# Side-chain recognition between a minibinder and a Snodgrassella DUF2158 protein

The surface covered by the binder combined an exposed strand edge, an adjoining loop of small nonpolar residues and a helix bearing aromatic side chains. It belonged to a DUF2158 domain-containing protein from Snodgrassella, and its partner was a 94-residue minibinder. All structures and binding outcomes described here came from computation, not from experiment.

Target sequence: MNYPNGDEIRAGDILGLEGGMTGLVLCSFDSKDYLPEFDYEFWIDTCKTGIMVDTDVAGLIHYSEPNSNFKLLKRKSKNSLNTSVF

Starting binder sequence: SKEPQNVIFLVDKDESKEELRKKFRKELEAAIKSFFSPKEQEEELKKLDDIIEKGIKVIKEGAPPTEPVRLPIKDKLILVIQKPREKDEEEENQ

Computed backbone of the complex, before any changes:
């Protein structure tokens, strides 16, 4: 799954979303790219493809299709993130 | 492909109905504003109390689900009520 400019969305990215909402990419199911504490094996059967995002106001959202409003705000190293178990 | 987006709500059985209403409302309003046009937002926000009460009933009055419970919101969103992984089920096996 990619940003509108074609760059790949990665786990650890901070997304801008519509309405000023932001979110942390926990997982890209398409590339098997996820944060260390993300329970990939639990979520892969429910989500299958796309990305899981921990948003600031809407909780967890699974995006199965690209969204034209996706904007990379910041790219964090997976080693520097302190995530809850998901 | 036009798959609905999934708003994931992990169940916390210890939350009160009022805490759940507040959490559902906050999260679903944000999701509706993200995925629907302004006209559709107005329509879906009017229905929001009914959707919230259905979600609370699933959590408080339903049998524990073996699978996620899915409540569609038009053709763009699905509210997914997900039970957390129960790795410590041996303690409940009496």
């Amino acid at each position: 799954m990619n940003y509108p400019n074609g760059d790949e969305i990665r786990a650890g990215d901070i997304l801008g979303l519509e309405g000023g909402m932001t979110g942390l990419v926990l997982c890209s199911f398409d590339s098997k790219d996820y944060l260390p504490e993300f329970d990939y094996e639990f979520w892969i059967d429910t989500c299958k493809t796309g990305i899981m995002v921990d948003t600031d106001v809407a909780g967890l959202i699974h995006y199965s299709e690209p969204n034209s409003n996706f904007k990379l705000l910041k790219r964090k190293s997976k080693n520097s993130l302190n995530t809850s178990v998901f | 492909s036009k798959e609905p987006q999934n708003v994931i709500f992990l169940v916390d059985k210890d939350e009160s109905k009022e805490e759940l209403r507040k959490k559902f409302r906050k999260e679903l309003e944000a999701a509706i504003k993200s995925f629907f046009s302004p006209k559709e937002q107005e329509e879906e926000l009017k229905k929001l109390d009914d959707i919230i009460e259905k979600g609370i009933k699933v959590i408080k009055e339903g049998a524990p689900p073996t699978e996620p419970v899915r409540l569609p919101i038009k053709d763009k969103l699905i509210l997914v009520i997900q039970k957390p992984r129960e790795k410590d089920e041996e303690e409940e096996n009496q």

The binder's first strand paired with the target's strand edge, N6 and I8 forming backbone hydrogen bonds with target H62 and L60, respectively. Binder I8 also lay against target W43, M52 and L60. From the binder's first helix, K26, E27 and A30 covered the target's V57–G59 loop, while F35 met target I61 and Y63. Binder L10, Q82 and R85 gathered around target F42 and W43.

Each candidate was made from, and compared with, the best design so far, called the reference. The starting binder was the first reference.

## 1. R85Q

The substitution R85Q was computed to be strongly unfavorable and was not kept. In its binder loop, arginine had formed a salt bridge with target D39 and rested against target F42. Glutamine is shorter and uncharged, which may have mattered in this design, but the candidate could not be placed reliably on the target.

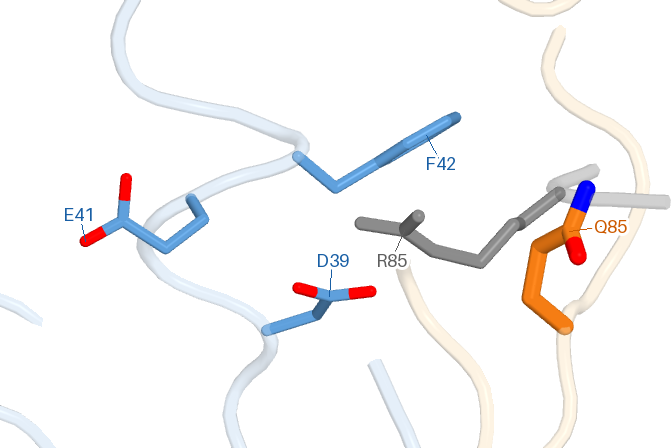
Binder substitution R85Q, with the old side chain in gray, the new one in orange, and target D39, E41 and F42 in blue. Dashes in these pictures mark polar contacts in a single prediction; the text follows the consensus of the predictions, so the two can differ.

## 2. E27S

Predicted affinity fell with E27S, in the binder's first helix, and glutamate stayed. It had touched target A58 and G59; serine remained against A58 and hydrogen-bonded to its backbone. The new bond apparently did not make up for what was removed, possibly the negative charge.

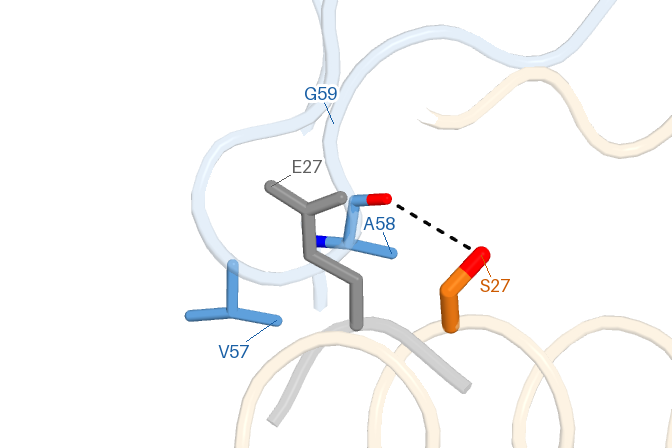
Binder E27S beside target V57, A58 and G59.

## 3. A30L

A30L lowered predicted affinity sharply and was discarded. The binder's helical alanine had sat against target V57 and A58, whereas leucine yielded no dependable model of the complex. A methyl group probably allowed a closer approach to the loop than a bulky side chain could.

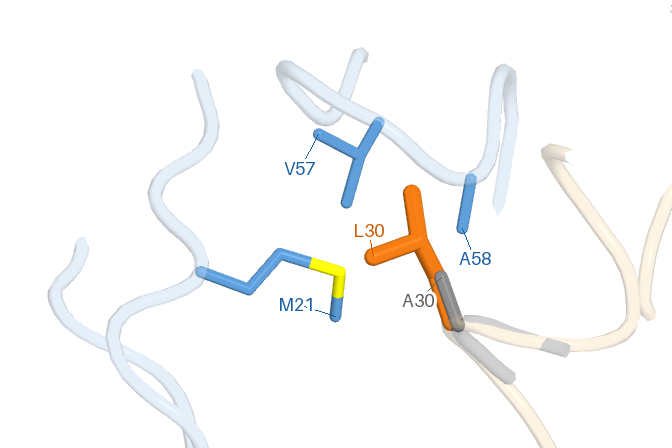
Binder A30L, laid onto the earlier design's pose, with target M21, V57 and A58.

## 4. A30D

At the same position, A30D was computed to be highly unfavorable, so alanine remained. Its contacts with target V57 and A58 gave way to an uncertain arrangement. Aspartate adds both size and a charge that is costly to bury, suggesting that this site suited a small nonpolar residue.

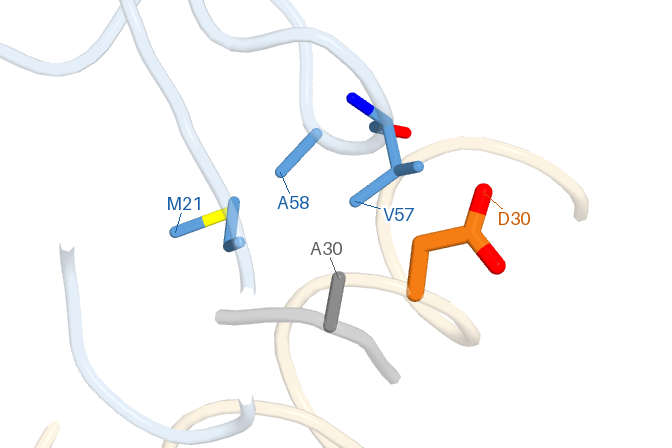
Binder A30D near target M21, V57 and A58.

## 5. F35Y

With F35Y, predicted affinity fell steeply, and the reference stood. Phenylalanine in the binder's first helix had lain against target I61 and Y63; the tyrosine candidate had no trustworthy placement. The added hydroxyl may have lacked room or a hydrogen-bonding partner.

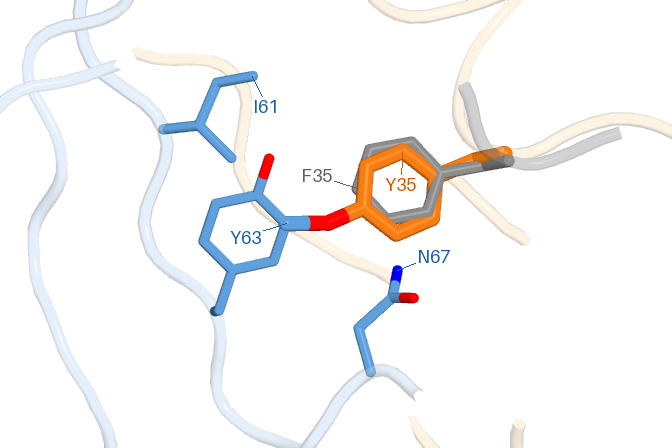
Binder F35Y with target I61, Y63 and N67.

## 6. R70Y

R70Y, in the binder's second strand, was computed to be unfavorable and was dropped. Arginine and tyrosine both merely grazed target T46, so the contacts did not explain the difference.

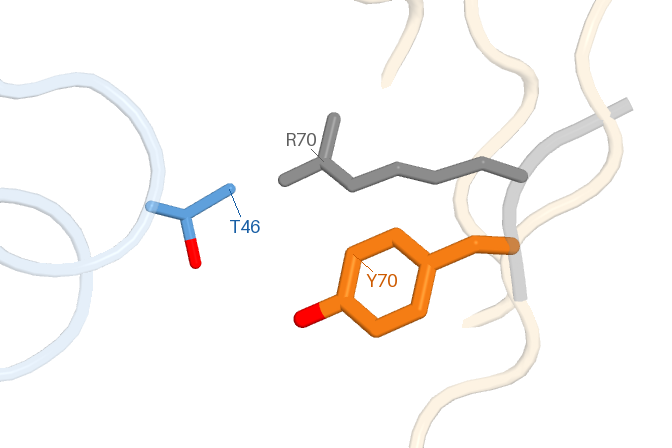
Binder R70Y next to target T46.

## 7. K23R

Predicted affinity rose greatly with K23R, and this candidate became the reference. Neither lysine nor arginine at this position in the first helix held a lasting contact with the target. Farther along the helix, however, binder F35 gained packing against target E18 and M21. The effect was plausibly indirect, through a change in how the helix was seated.

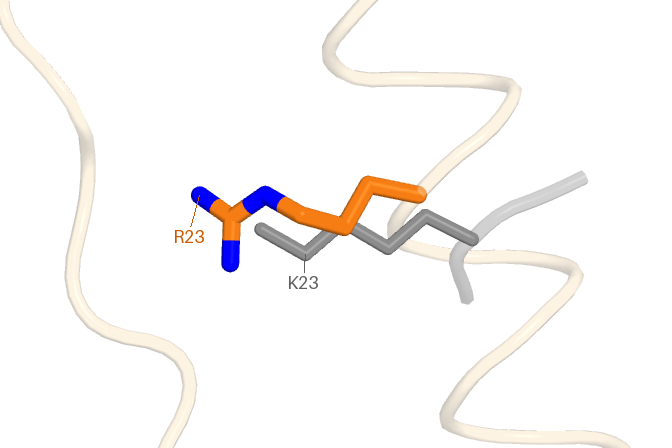
Binder K23R, with no target residue near enough to be drawn.

## 8. P4K

P4K was computed to be strongly unfavorable against the new reference and was set aside. Neither residue, in the binder's N-terminal loop, engaged the target consistently. Replacing proline with lysine frees the backbone and adds charge, but no contact accounted for the result.

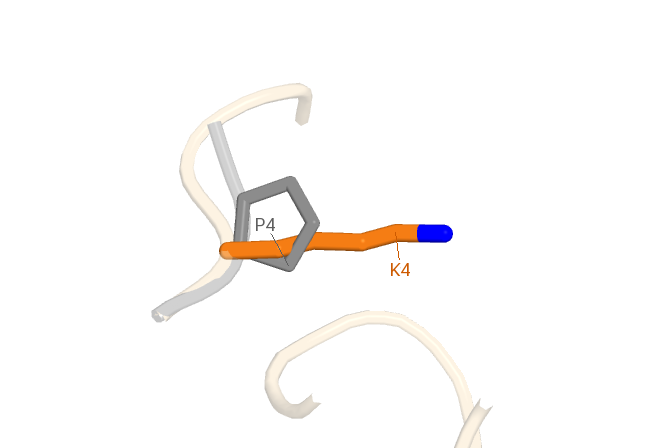
Binder P4K, with no target residue within drawing range.

## 9. K2E, I8A and R85E

Together, K2E, I8A and R85E caused a large fall in predicted affinity, and none was retained. Binder K2 had brushed target E65, I8 had nestled among target W43, M52, L60 and H62, and R85 had paired with target D39. No reliable complex emerged. Lost nonpolar bulk and charge repulsion were both plausible causes, but they could not be separated.

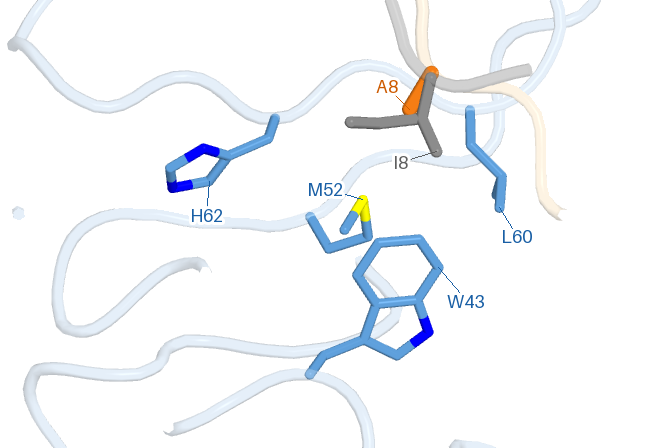
Binder I8A among target W43, M52, L60 and H62.

## 10. S1Q

S1Q lowered predicted affinity, leaving the reference unchanged. The binder's terminal serine had made glancing contact with target E65, and glutamine found no stable partner. So marginal a contact offered little explanation.

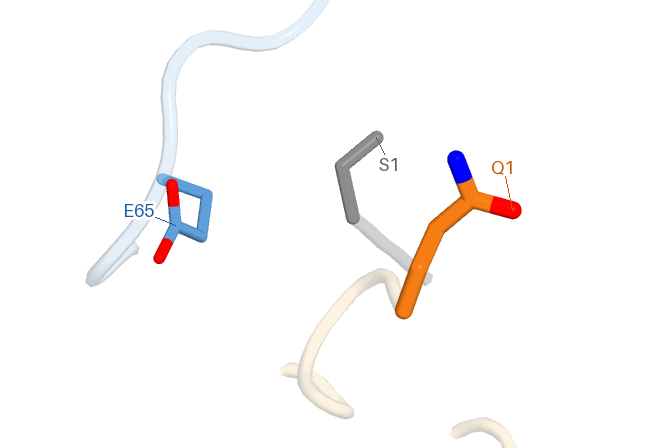
Binder S1Q near target E65.

## 11. E27D

E27D was computed to be favorable and joined K23R in the reference. The shorter aspartate still met target A58 but no longer G59. Elsewhere, binder Q5 gained packing with target I61, binder L10 with target F42, and binder P68 with target T46. Serine had also given up G59, so the advantage may have come from shortening the side chain while preserving its charge.

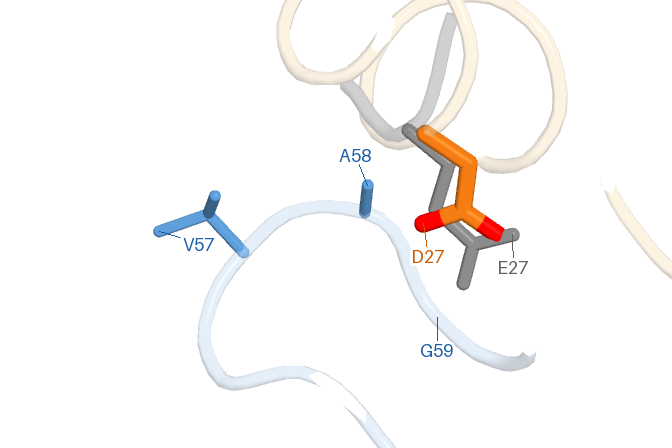
Binder E27D beside target V57, A58 and G59.

## 12. P4I, I8F and R70E

Predicted affinity fell sharply when P4I, I8F and R70E were combined, and the set was rejected. Binder F8 kept the backbone bond to target L60 but stopped packing against it, reaching target T46 and C47 instead. Binder E70 lacked the hydrogen bond that R70 by then made to the target's T46 backbone, and I4 lost proline's faint contact with target S64.

Side-chain hydrogen bonding from binder N6 to target H62 and from binder Q82 to target T46 also disappeared. The larger ring may have disturbed its neighbors, although no substitution was tested alone.

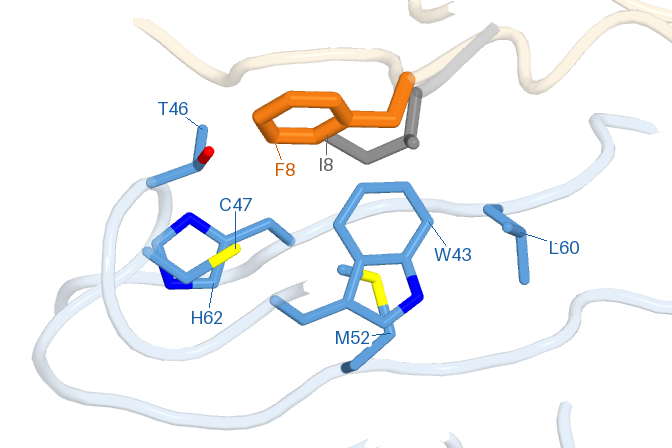
Binder I8F with target W43, T46, C47, M52, L60 and H62.

## 13. S34I

S34I left predicted affinity essentially unchanged, and serine was kept. In the binder's first helix, serine had touched target M21, while isoleucine extended to target E18 and G19 as well. Covering this partly polar patch with more hydrocarbon seemed to bring no net benefit.

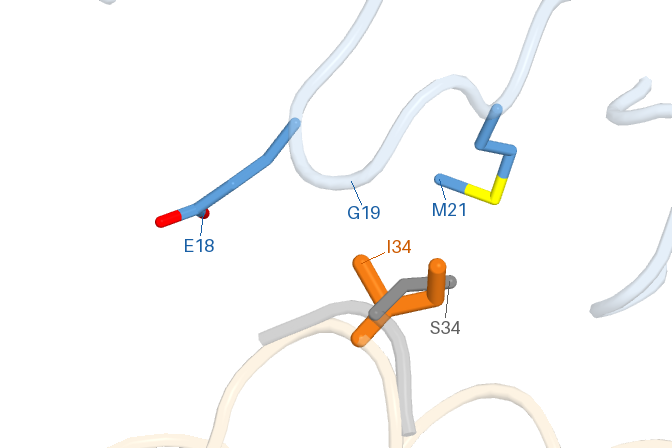
Binder S34I against target E18, G19 and M21.

## 14. L10G, K26A and D27Y

The combination of L10G, K26A and D27Y was computed to be very unfavorable and went no further. Binder L10 had leaned on target F42 and W43, K26 had skimmed target V57, and D27 had met target A58. The candidate's position was too uncertain to assign new contacts. Glycine might have loosened the strand, or tyrosine crowded the target loop, but the individual effects were unresolved.

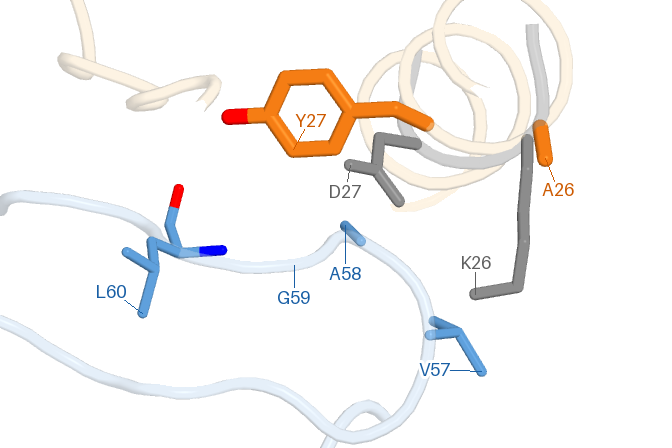
Binder D27Y and K26A, laid onto the earlier design's pose, with target V57, A58, G59 and L60.

## 15. E3D, F35M and P84F

E3D, F35M and P84F brought a steep fall in predicted affinity, so the reference held. Binder F35 had spanned target E18, M21, I61 and Y63; in the binder's loops, E3 had contacted target E65 and P84 had just reached target F42. No credible arrangement was found for the candidate. Flexible methionine may have been a poor replacement for a flat ring, though either loop substitution could have contributed.

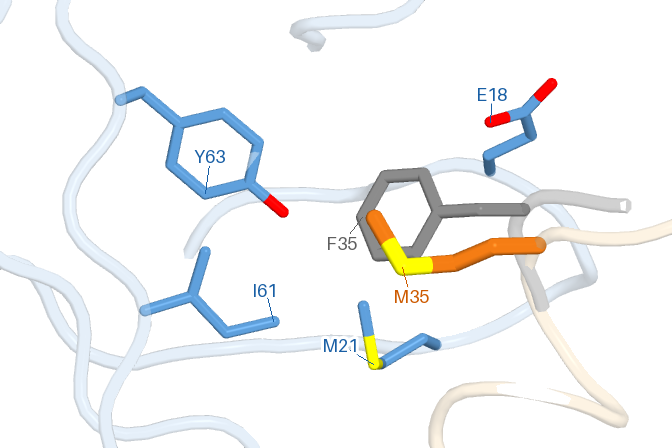
Binder F35M amid target E18, M21, I61 and Y63.

## 16. P4K, L10A and P84K

With P4K, L10A and P84K, predicted affinity rose, and all three entered the reference. Binder A10 preserved leucine's contacts with target F42 and W43. Binder K84 packed against target F42, which proline had only grazed, while K4 lost proline's light contact with target S64. Binder E3 left target E65, and binder R85 gave up both target D39 and F42.

Lysine's long, positively charged side chain can suit an aromatic face, so K84 may have taken over from R85, but no single substitution could be credited. P4K alone had been computed to be strongly unfavorable; here its cost was either outweighed or altered by context.

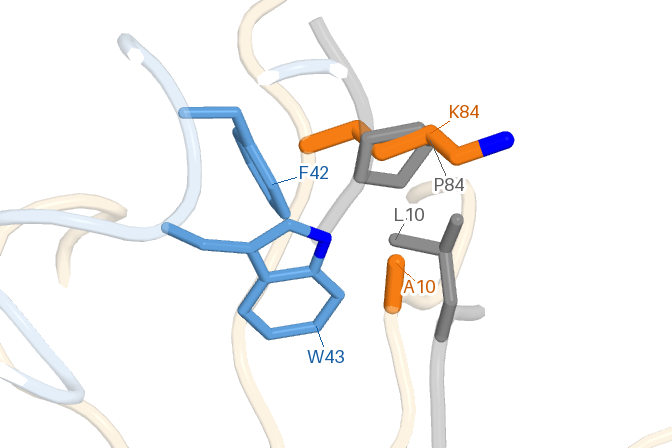
Binder L10A and P84K beside target F42 and W43.

## 17. I8M

I8M was computed to be about neutral, and isoleucine stayed. Methionine reproduced the packing with target W43, M52, L60 and H62, along with the backbone bond. Nearby, binder Q82 exchanged contact with target W43 for a hydrogen bond to the target's F42 backbone. The pocket appeared to accept another nonpolar residue of similar volume.

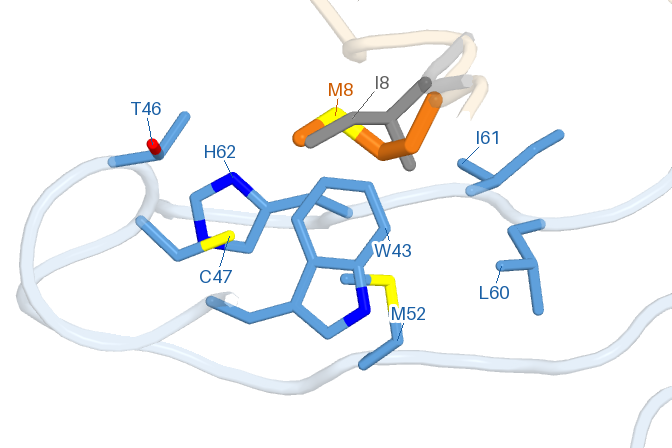
Binder I8M with surrounding target residues, including W43, M52, L60 and H62.

## 18. K26L

Predicted affinity hardly moved with K26L, which was not adopted. Lysine and leucine alike made only slight contact from the binder's first helix to target V57, consistent with a peripheral position where added hydrophobicity buried little.

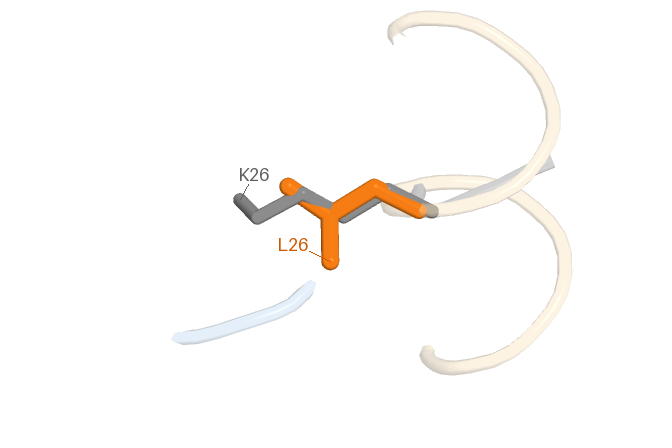
Binder K26L, with no target residue close enough to appear.

## 19. D27V, A30I and E92P

The candidate carrying D27V, A30I and E92P was computed to be strongly unfavorable and was not kept. The binder shifted: positions 27 and 30 left the target's V57–A58 segment, V27 moving to target I61 and I30 to target E18 and M21. Binder Q5, A10 and S34 lost target I61, F42 and M21, respectively, although binder R85 regained target F42. Loop position 92 had no persistent contact before or after. Excess bulk at position 30 would agree with A30L, but the other substitutions could have shared responsibility.

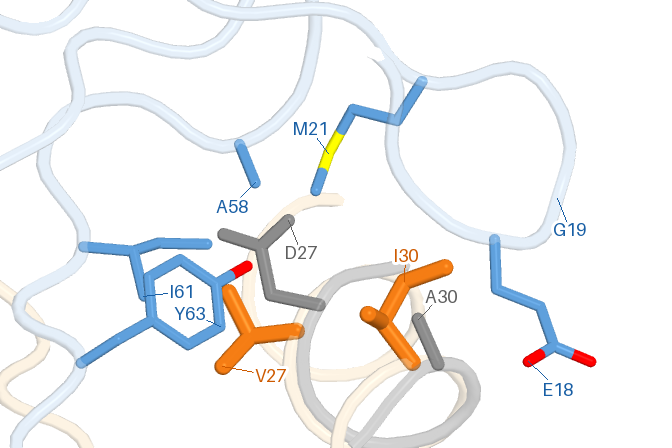
Binder A30I and D27V, with the old binder laid onto the new pose, near target E18, G19, M21, A58, I61 and Y63.

## The final design

Candidate 16 was the best overall, carrying P4K, L10A, K23R, E27D and P84K. Its predicted affinity was far above that of the starting binder, and its interface was modelled with confidence.

Final binder sequence: SKEKQNVIFAVDKDESKEELRKRFRKDLEAAIKSFFSPKEQEEELKKLDDIIEKGIKVIKEGAPPTEPVRLPIKDKLILVIQKKREKDEEEENQ

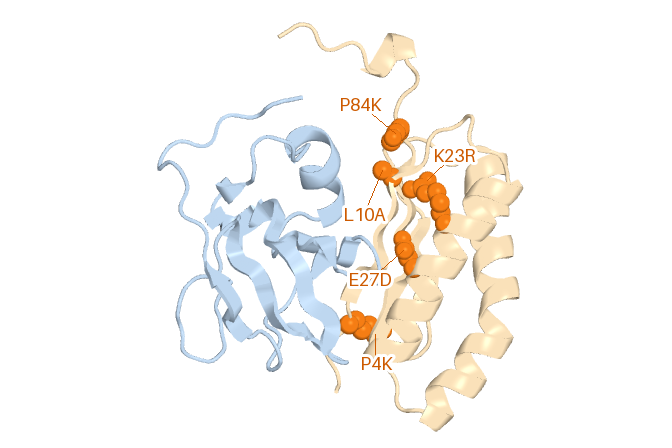
The whole final complex, with the target in pale blue, the binder in pale orange and the side chains that differ from the start as orange spheres.

## What the target wants from a binder

The predictions favored a binder strand paired through N6 and I8 with target H62 and L60. Position 8 suited a medium-sized nonpolar side chain, either isoleucine or methionine. Alanine and phenylalanine appeared there only in combinations computed to be unfavorable.

Along the binder helix, the models preferred a short acidic residue at 27, alanine at 30 against target V57 and A58, and phenylalanine at 35 against target E18, M21 and I61. Arginine at 23 was strongly favored over lysine despite lacking a steady target contact.

At the target helix, the favored design placed binder A10, Q82 and K84 around target F42 and W43, with binder R70 and Q82 hydrogen-bonding to target T46. The support for A10 and K84 came only from their combination with K4. Binder R85 was best left in place, although its salt bridge was absent from the final model.

The predictions argued against bulk or charge at binder position 30, serine at 27, and tyrosine at 35 or 70. Extra hydrophobicity at 26 or 34 brought no computed gain, suggesting that this surface rewarded close fit more than added coverage.